# Editing an antibody Fv against Arabidopsis POT1C

The target was Protection of telomeres protein 1c (POT1C) from Arabidopsis thaliana, and the sequence used may represent a single domain.

Target sequence: MAKKRDSPKLIKIKDAIKLINQEVSLIGIVLEQREPKQCRNNDWICTLRIIDDTYPSPGLTVNVYSRTLEQLPQIKNHDDMILFTRIKMQTFDSGKRVNAACSRWVSSFALFEGEDLILHADEDTSAVFVWDGTDAPPASILAK

The site lay mostly on the target's beta strands and adjoining loops, where positively charged, polar and hydrophobic side chains sat close together. The binder was an antibody Fv, a pair of heavy-chain and light-chain variable domains whose complementarity-determining regions (CDRs) extend as loops from a supporting framework.

Starting design: VH: QLQLQESGPGLVKPSETLSLTCTVSGDSISSSSYYWGWIRQPPGKGLEWIGHIYHSGSTHYNPSLKSRVTISVDTSKNQFSLKLSSVTAADTAVYYCARETLFNYWSSEYWFDYWGQGTLVTVSS VL: SYVLTQPPSVSVAPGQTARITCGGNNIGYYSVHWYQQPPGQAPVVVVYYSEDRPSGIPERFSGSNSGNTATLTISRVEAGDEAVYYCQVWDQSSDHYVFGGGTKLTVL

Predicted starting complex, target first:
Amino acid sequence: MAKKRDSPKLIKIKDAIKLINQEVSLIGIVLEQREPKQCRNNDWICTLRIIDDTYPSPGLTVNVYSRTLEQLPQIKNHDDMILFTRIKMQTFDSGKRVNAACSRWVSSFALFEGEDLILHADEDTSAVFVWDGTDAPPASILAK
Amino acid sequence: QLQLQESGPGLVKPSETLSLTCTVSGDSISSSSYYWGWIRQPPGKGLEWIGHIYHSGSTHYNPSLKSRVTISVDTSKNQFSLKLSSVTAADTAVYYCARETLFNYWSSEYWFDYWGQGTLVTVSS
Amino acid sequence: SYVLTQPPSVSVAPGQTARITCGGNNIGYYSVHWYQQPPGQAPVVVVYYSEDRPSGIPERFSGSNSGNTATLTISRVEAGDEAVYYCQVWDQSSDHYVFGGGTKLTVL
Repeated sequence: MAKKRDSPKLIKIKDAIKLINQEVSLIGIVLEQREPKQCRNNDWICTLRIIDDTYPSPGLTVNVYSRTLEQLPQIKNHDDMILFTRIKMQTFDSGKRVNAACSRWVSSFALFEGEDLILHADEDTSAVFVWDGTDAPPASILAK
Repeated sequence: QLQLQESGPGLVKPSETLSLTCTVSGDSISSSSYYWGWIRQPPGKGLEWIGHIYHSGSTHYNPSLKSRVTISVDTSKNQFSLKLSSVTAADTAVYYCARETLFNYWSSEYWFDYWGQGTLVTVSS
Repeated sequence: SYVLTQPPSVSVAPGQTARITCGGNNIGYYSVHWYQQPPGQAPVVVVYYSEDRPSGIPERFSGSNSGNTATLTISRVEAGDEAVYYCQVWDQSSDHYVFGGGTKLTVL
């Protein structure tokens, strides 16, 4: 019986962009969400641009895939935070550009509103919000 | 430096076969990230996609031309080719070869990031 | 087969903004690519994936699409922007690329 992989630890975006073709987990502030599109295989995609303290410009482009439009992340507020688990770093434009892909098969995401994140930093919070991903967030993120 | 260069006869007689070759330099035609396409443009008119080929030999063709088109690849020469049979004056056009690059791993989205200079092929008696 | 409709021409004064439209049923759900073809030259991609620019394309070129319209916007238009502009999508139902008819941009 094969063992489960250890959970990927969170890394910073500056380090993630060096890990081409590897799965990474990271958290960032959503600066931009592009309108959803239908893919050539009839899945849905939306494109996010996210930042962290190590990579505030130009930010990391993350393409999020789902089977249905309703399963895409529903960004409500400027500066909402998103946790990605097991997203794949890739290159395009002849290796000149880097983005990440959040697949519907192996990846997951969790969206945190700004006020909700502050509440999660409070130890006595019952405001643990609905987790959109298939994996629970790491305990260290919830304590923040 | 990536370059694509079309070559072949500039004059073809009606009912014969138009045959062009695109020579790729500065990159390998065998890359898994690219399709290799043919697009044409009749004088004074718009662009028409003819078809494309993957390095394995897999093709897609414009349905309006499919019965007359064959695209082939020769990876040992870093070339791909177009044959268009039974030509008429309506097939007179500038013919471009182009590279289609993969933008997005999961969606298989491609776009034409490099084009050859084009070669005019005239169909005339 | 999927049809893309472009106006045949657009005229704009230097320094102003040109907007070139591409009409298609539900095009807001498509990835739209835009090509510039200067007179006597091969096309060059200026926008891909609806909103992205290749390296070397000035940021005054931008794209968007929603509903039934895709738009290429060129701000601070220069004389060197005179060209024919084509929109293009992949028609998944018939597995082929479709180009719009082209829009000639004239800078007056």

All structures and changes in binding described here were computed predictions, with nothing measured at the bench. Residues are numbered sequentially along each chain, without a standard antibody scheme. Each round was compared with the current lead, initially the starting design.

## Round 1: light-chain Y48A

Trimming light-chain Tyr48, a framework residue, to alanine gave a poorer predicted binder. Neither version could be placed reliably on the target, so contacts could not explain the cost of removing the ring. The starting design remained the current lead.

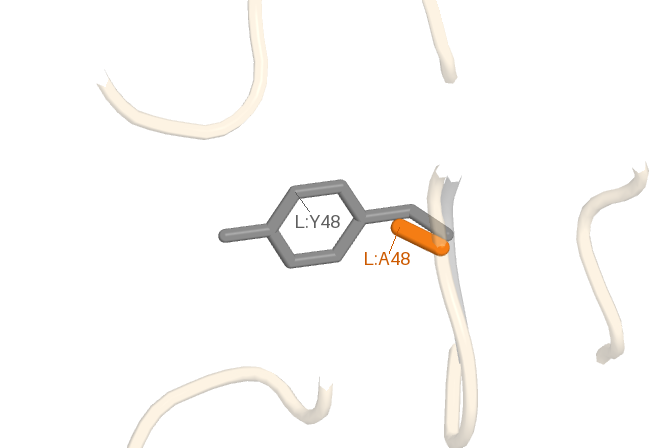
Light-chain Y48A, with the old binder overlaid on the new pose, the old side chain gray and the new one orange; target residues, blue in close-ups, were too distant to draw. Only one of the repeated predictions is pictured each time, with dashes for its possible hydrogen bonds; some don't hold up in repeat predictions, and the text doesn't count them.

## Round 2: heavy-chain L102T

With threonine replacing heavy-chain Leu102 in CDR-H3, the design ranked far better and became the current lead. The previously uncertain complex now had a well-defined arrangement, yet heavy-chain Thr102 only grazed target Phe92.

So slight a contact hardly accounted for so large a gain. Threonine is smaller and more polar than leucine and branches nearer the backbone, so it may have favored a loop shape that let neighboring residues reach the target.

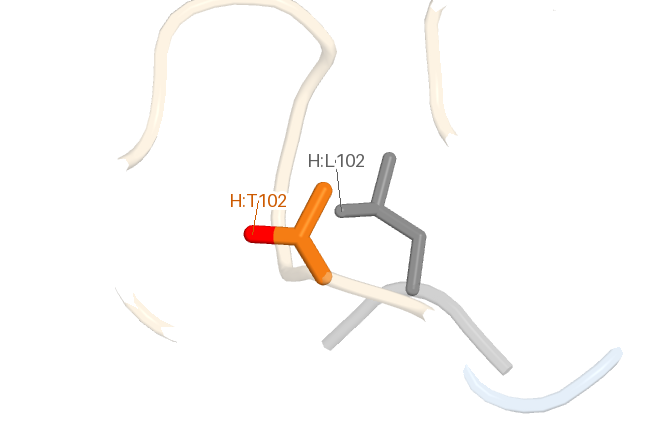
Heavy-chain L102T, with no target residue near enough to draw.

## Round 3: heavy-chain E109F

Changing heavy-chain Glu109 in CDR-H3 to phenylalanine was predicted to be severely damaging, and the edit was dropped. Both side chains rested against target Cys39 and Ile45, so the contact differences lay elsewhere.

Target Arg40 lost its salt bridge, a pairing of opposite charges, with heavy-chain Glu100 and its packing with heavy-chain Tyr110. A backbone hydrogen bond from light-chain Tyr49 to target Arg34 also disappeared. New CDR-H3 contacts with target Asn63, Tyr65 and Asn99 apparently did not compensate. Exchanging an acid for a bulky ring may have shifted the loop against this basic surface.

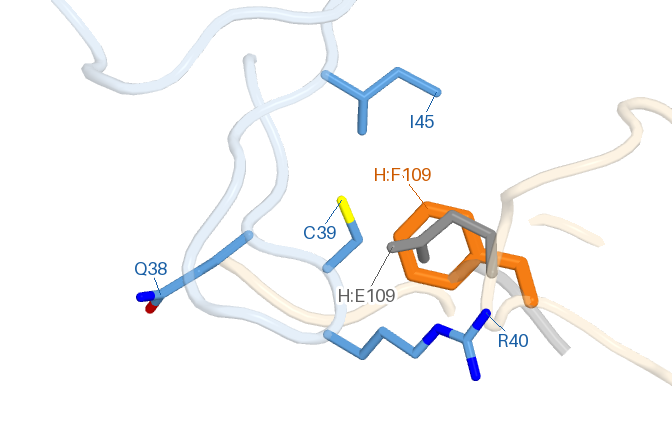
Heavy-chain E109F beside target Gln38, Cys39, Arg40 and Ile45.

## Round 4: light-chain Q92F

Phenylalanine in place of light-chain Gln92, in CDR-L3, ranked far worse. The glutamine had hydrogen-bonded to the backbone of target Cys39 and lain against target Arg40 and Asn42. After the edit, the binder's placement became uncertain. A phenyl ring cannot supply that hydrogen bond and may have been too bulky for this polar spot. The current lead stood.

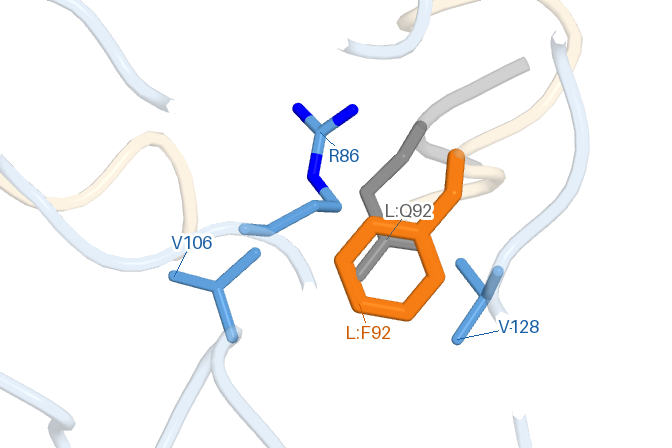
Light-chain Q92F, with the old binder overlaid on the new pose and target Arg86, Val106 and Val128 drawn.

## Round 5: light-chain Q92S

Serine at the same light-chain position was predicted to be tolerated, ranking about level with the current lead. It gave up glutamine's contacts but hydrogen-bonded to target Asn42. Elsewhere, heavy-chain Glu109 gained packing and a hydrogen bond with target Tyr65, and light-chain Tyr49 met target Lys37. Gains and losses seemed to balance, and the edit was not carried forward.

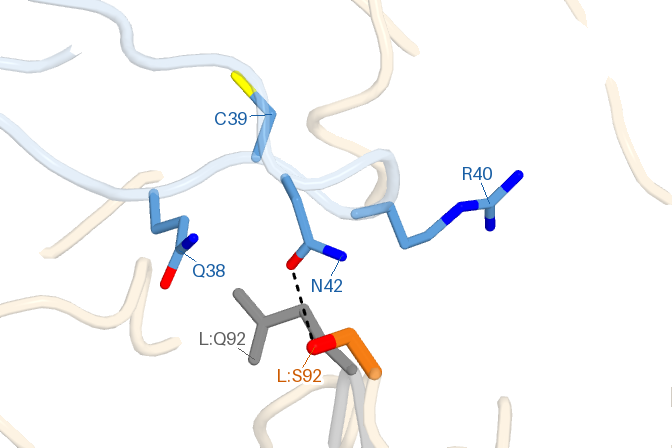
Light-chain Q92S with target Gln38, Cys39, Arg40 and Asn42.

## Round 6: light-chain Q92T

Replacing light-chain Gln92 with threonine produced a better predicted binder, and the edit joined heavy-chain L102T in the current lead. Glutamine's bond to the target Cys39 backbone was lost, but threonine hydrogen-bonded to target Asn42, as serine had, while keeping contact with target Arg40.

Threonine is serine with an extra methyl group, which plausibly allowed bonding and packing together. CDR-H3 may also have contributed: heavy-chain Phe103 settled against target Asn63, and heavy-chain Asn104 gained hydrogen bonds to target Asn63 and Asn99.

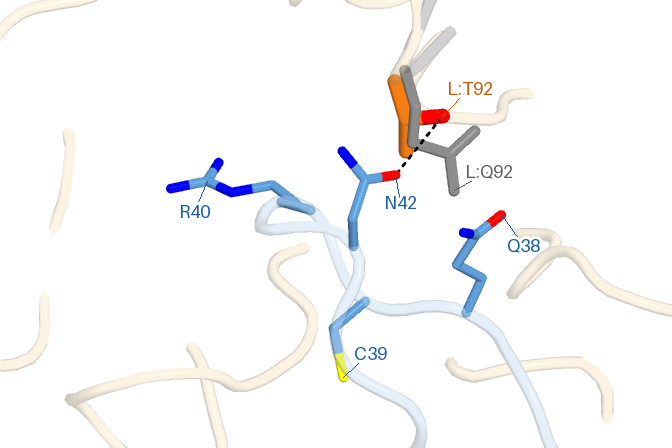
Light-chain Q92T with target Gln38, Cys39, Arg40 and Asn42.

## Round 7: light-chain T92W

The design ranked far worse when light-chain Thr92 became tryptophan, so threonine stayed. Its fit against target Arg40 and Asn42 gave way to a complex with no dependable arrangement. Together with the phenylalanine result, this suggested room for a small or flexible polar side chain, but little for a rigid aromatic ring.

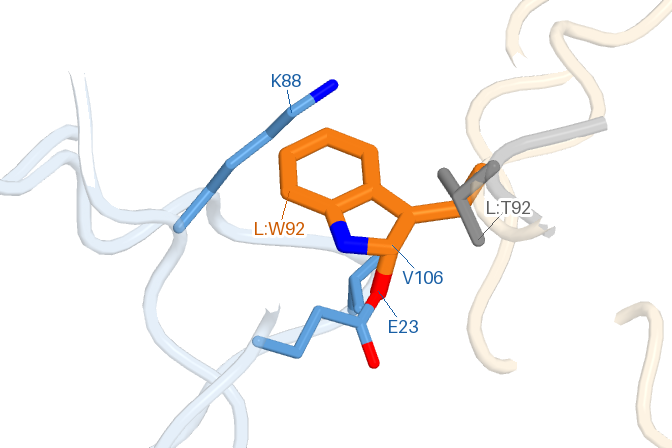
Light-chain T92W, with the old binder overlaid on the new pose and target Glu23, Lys88 and Val106 drawn.

## Round 8: light-chain Y48D

Aspartate at light-chain position 48 made a far poorer predicted binder and was discarded. In the current lead, this framework tyrosine hydrogen-bonded to target Arg97; with aspartate, the Fv could no longer be positioned reliably.

An acid near an arginine can look attractive, but aspartate has much less reach than tyrosine. Since alanine had also ranked worse in the starting design, the ring may have been supporting the local structure as well as presenting a hydroxyl.

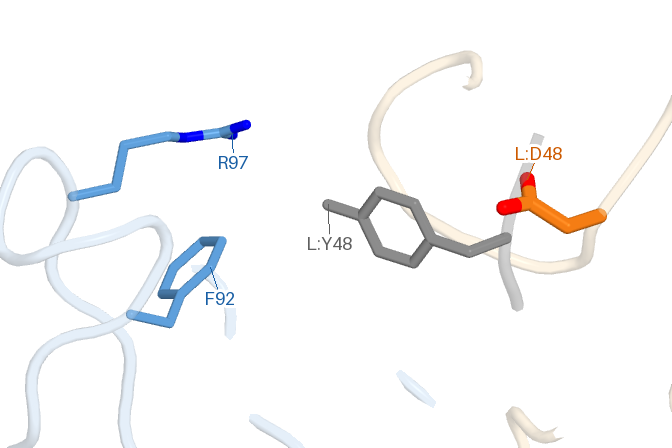
Light-chain Y48D with target Phe92 and Arg97.

## Round 9: heavy-chain S108F

Swapping heavy-chain Ser108 in CDR-H3 for phenylalanine was predicted to be highly damaging. Serine had sat against target Tyr65, whereas the variant had no trustworthy pose from which to read contacts. Aromatic rings can stack favorably, but they need space, and this one may have crowded the interface or distorted its own loop. Serine was retained.

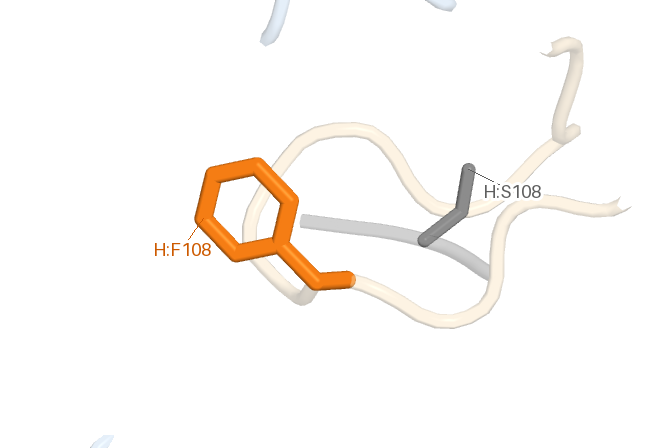
Heavy-chain S108F, with the old binder overlaid on the new pose and no target residue close enough to draw.

## Round 10: heavy-chain H52D

Converting heavy-chain His52 in CDR-H2 to aspartate left the ranking essentially unchanged. Histidine had only brushed target Arg40, while aspartate formed a salt bridge with it. Heavy-chain His60 and the backbone of heavy-chain Ser108 also gained hydrogen bonds with that residue.

However, heavy-chain Phe103 parted from target Asn63, and heavy-chain Asn104 lost its bonds to target Asn63 and Gln90. These losses may have offset the new charge pair, and the edit was not kept.

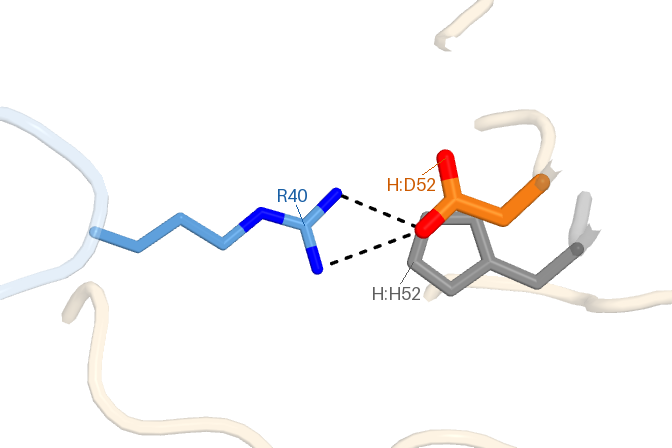
Heavy-chain H52D beside target Arg40.

## Round 11: heavy-chain H52F

Phenylalanine at heavy-chain position 52 ranked about the same as histidine, leaving the current lead in place. The ring lay against target Arg40, making fuller contact than histidine had. CDR-H3 gained hydrogen bonds with target Cys39, Tyr65 and Gln90 but shed the same contacts as with aspartate. This position appeared to accept an aromatic ring without net benefit.

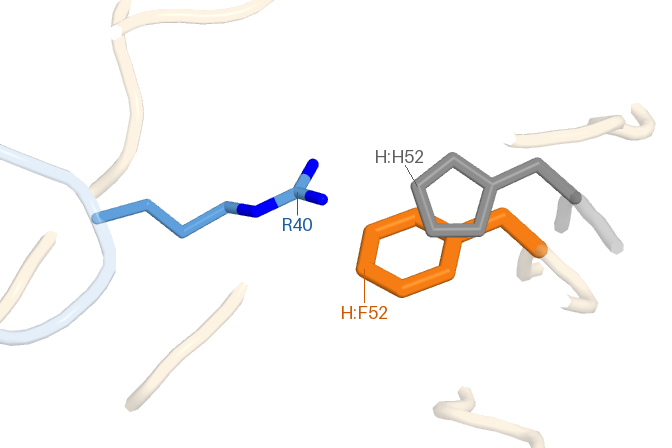
Heavy-chain H52F beside target Arg40.

## Round 12: heavy-chain H52E

Glutamate in place of heavy-chain His52 was predicted to be slightly advantageous and entered the current lead. A salt bridge replaced the glancing contact with target Arg40, while heavy-chain Trp106 lost its packing against target Trp105.

Aspartate had made a salt bridge too, so charge alone did not explain the gain. Glutamate's extra methylene may have let it reach the arginine with less adjustment elsewhere, though the small difference warranted caution.

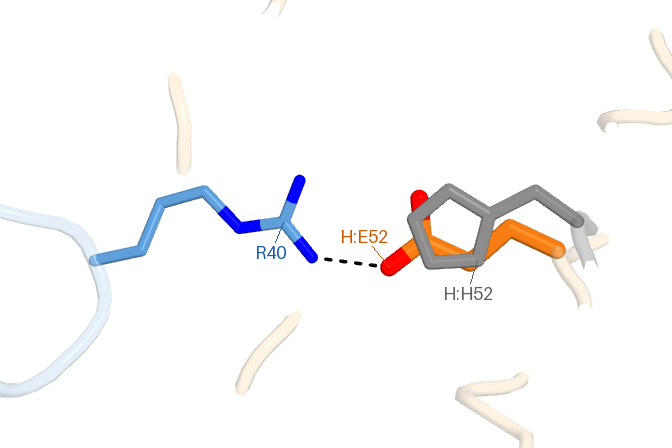
Heavy-chain H52E beside target Arg40.

## Round 13: heavy-chain F103N

Exchanging heavy-chain Phe103 in CDR-H3 for asparagine ranked worse, and phenylalanine was kept. It had nestled against target Ile45, Asn63 and Phe92, with a backbone hydrogen bond to target Asn99. Asparagine preserved that bond but packed only against target Phe92.

Light-chain Tyr49 also lost its packing with target Arg34 and Ile45 and its hydrogen bond to target Thr47. Despite new contacts from neighboring CDR-H3 residues, the smaller polar side chain probably covered this partly hydrophobic patch less well.

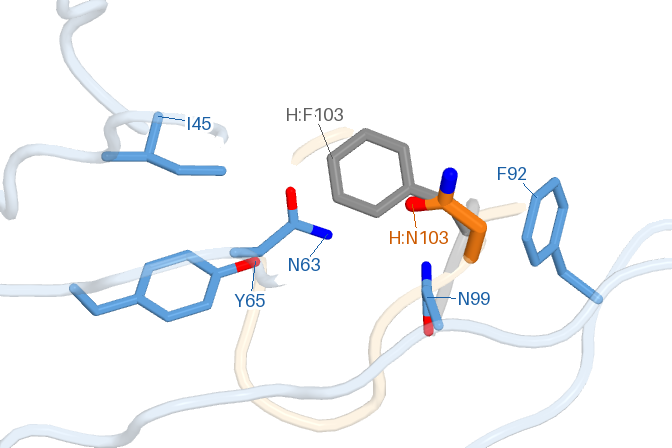
Heavy-chain F103N among target Ile45, Asn63, Tyr65, Phe92 and Asn99.

## Round 14: light-chain Y29L

Leucine replacing light-chain Tyr29 in CDR-L1 was predicted to be tolerated, with no clear change in rank, and was not adopted. Both residues leaned on target Trp44 and formed a backbone-to-backbone hydrogen bond with target Gln38. Such a bond needs no particular side chain, and leucine apparently supplied enough nonpolar surface. Added contacts elsewhere, with target Tyr65, Asp93 and Trp105, brought no evident benefit.

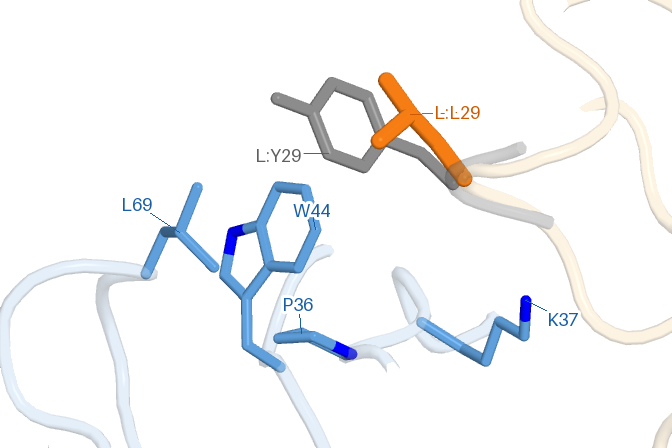
Light-chain Y29L with target Pro36, Lys37, Trp44 and Leu69.

## The resulting design

The best design came from round 12 and carried heavy-chain H52E and L102T with light-chain Q92T. It ranked far better than the start, and its interface was predicted with confidence.

Final design: VH: QLQLQESGPGLVKPSETLSLTCTVSGDSISSSSYYWGWIRQPPGKGLEWIGEIYHSGSTHYNPSLKSRVTISVDTSKNQFSLKLSSVTAADTAVYYCARETTFNYWSSEYWFDYWGQGTLVTVSS VL: SYVLTQPPSVSVAPGQTARITCGGNNIGYYSVHWYQQPPGQAPVVVVYYSEDRPSGIPERFSGSNSGNTATLTISRVEAGDEAVYYCQVWDTSSDHYVFGGGTKLTVL

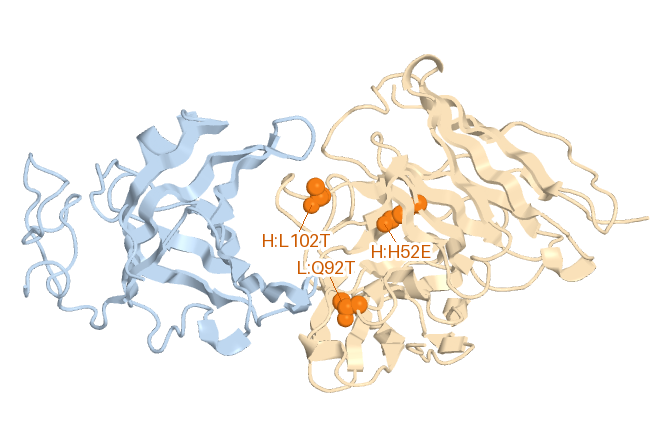
The whole final complex, with the target pale blue, the binder pale orange and side chains differing from the start as orange spheres.

## What this target wants from a binder

The predictions favored acidic and aromatic partners for the target's arginines. Target Arg40 formed salt bridges with heavy-chain Glu52 and Glu100, packed against heavy-chain Tyr110 and light-chain Trp90, and hydrogen-bonded to light-chain Tyr97. Target Arg34 paired with light-chain Glu51 and Asp52 and rested against light-chain Tyr49.

On the heavy chain, the preferred residues were threonine over leucine at 102, a hydrophobic ring at 103, small serine at 108 and glutamate at 109. Position 52 was permissive, with a slight edge for glutamate. On the light chain, the predictions favored compact, hydrogen-bonding threonine at 92 and tyrosine at 48, while 29 accepted tyrosine or leucine.

The changes to avoid, by the same predictions, were large rings at light-chain 92 or heavy-chain 108 and 109, and short replacements for light-chain Tyr48 or heavy-chain Phe103.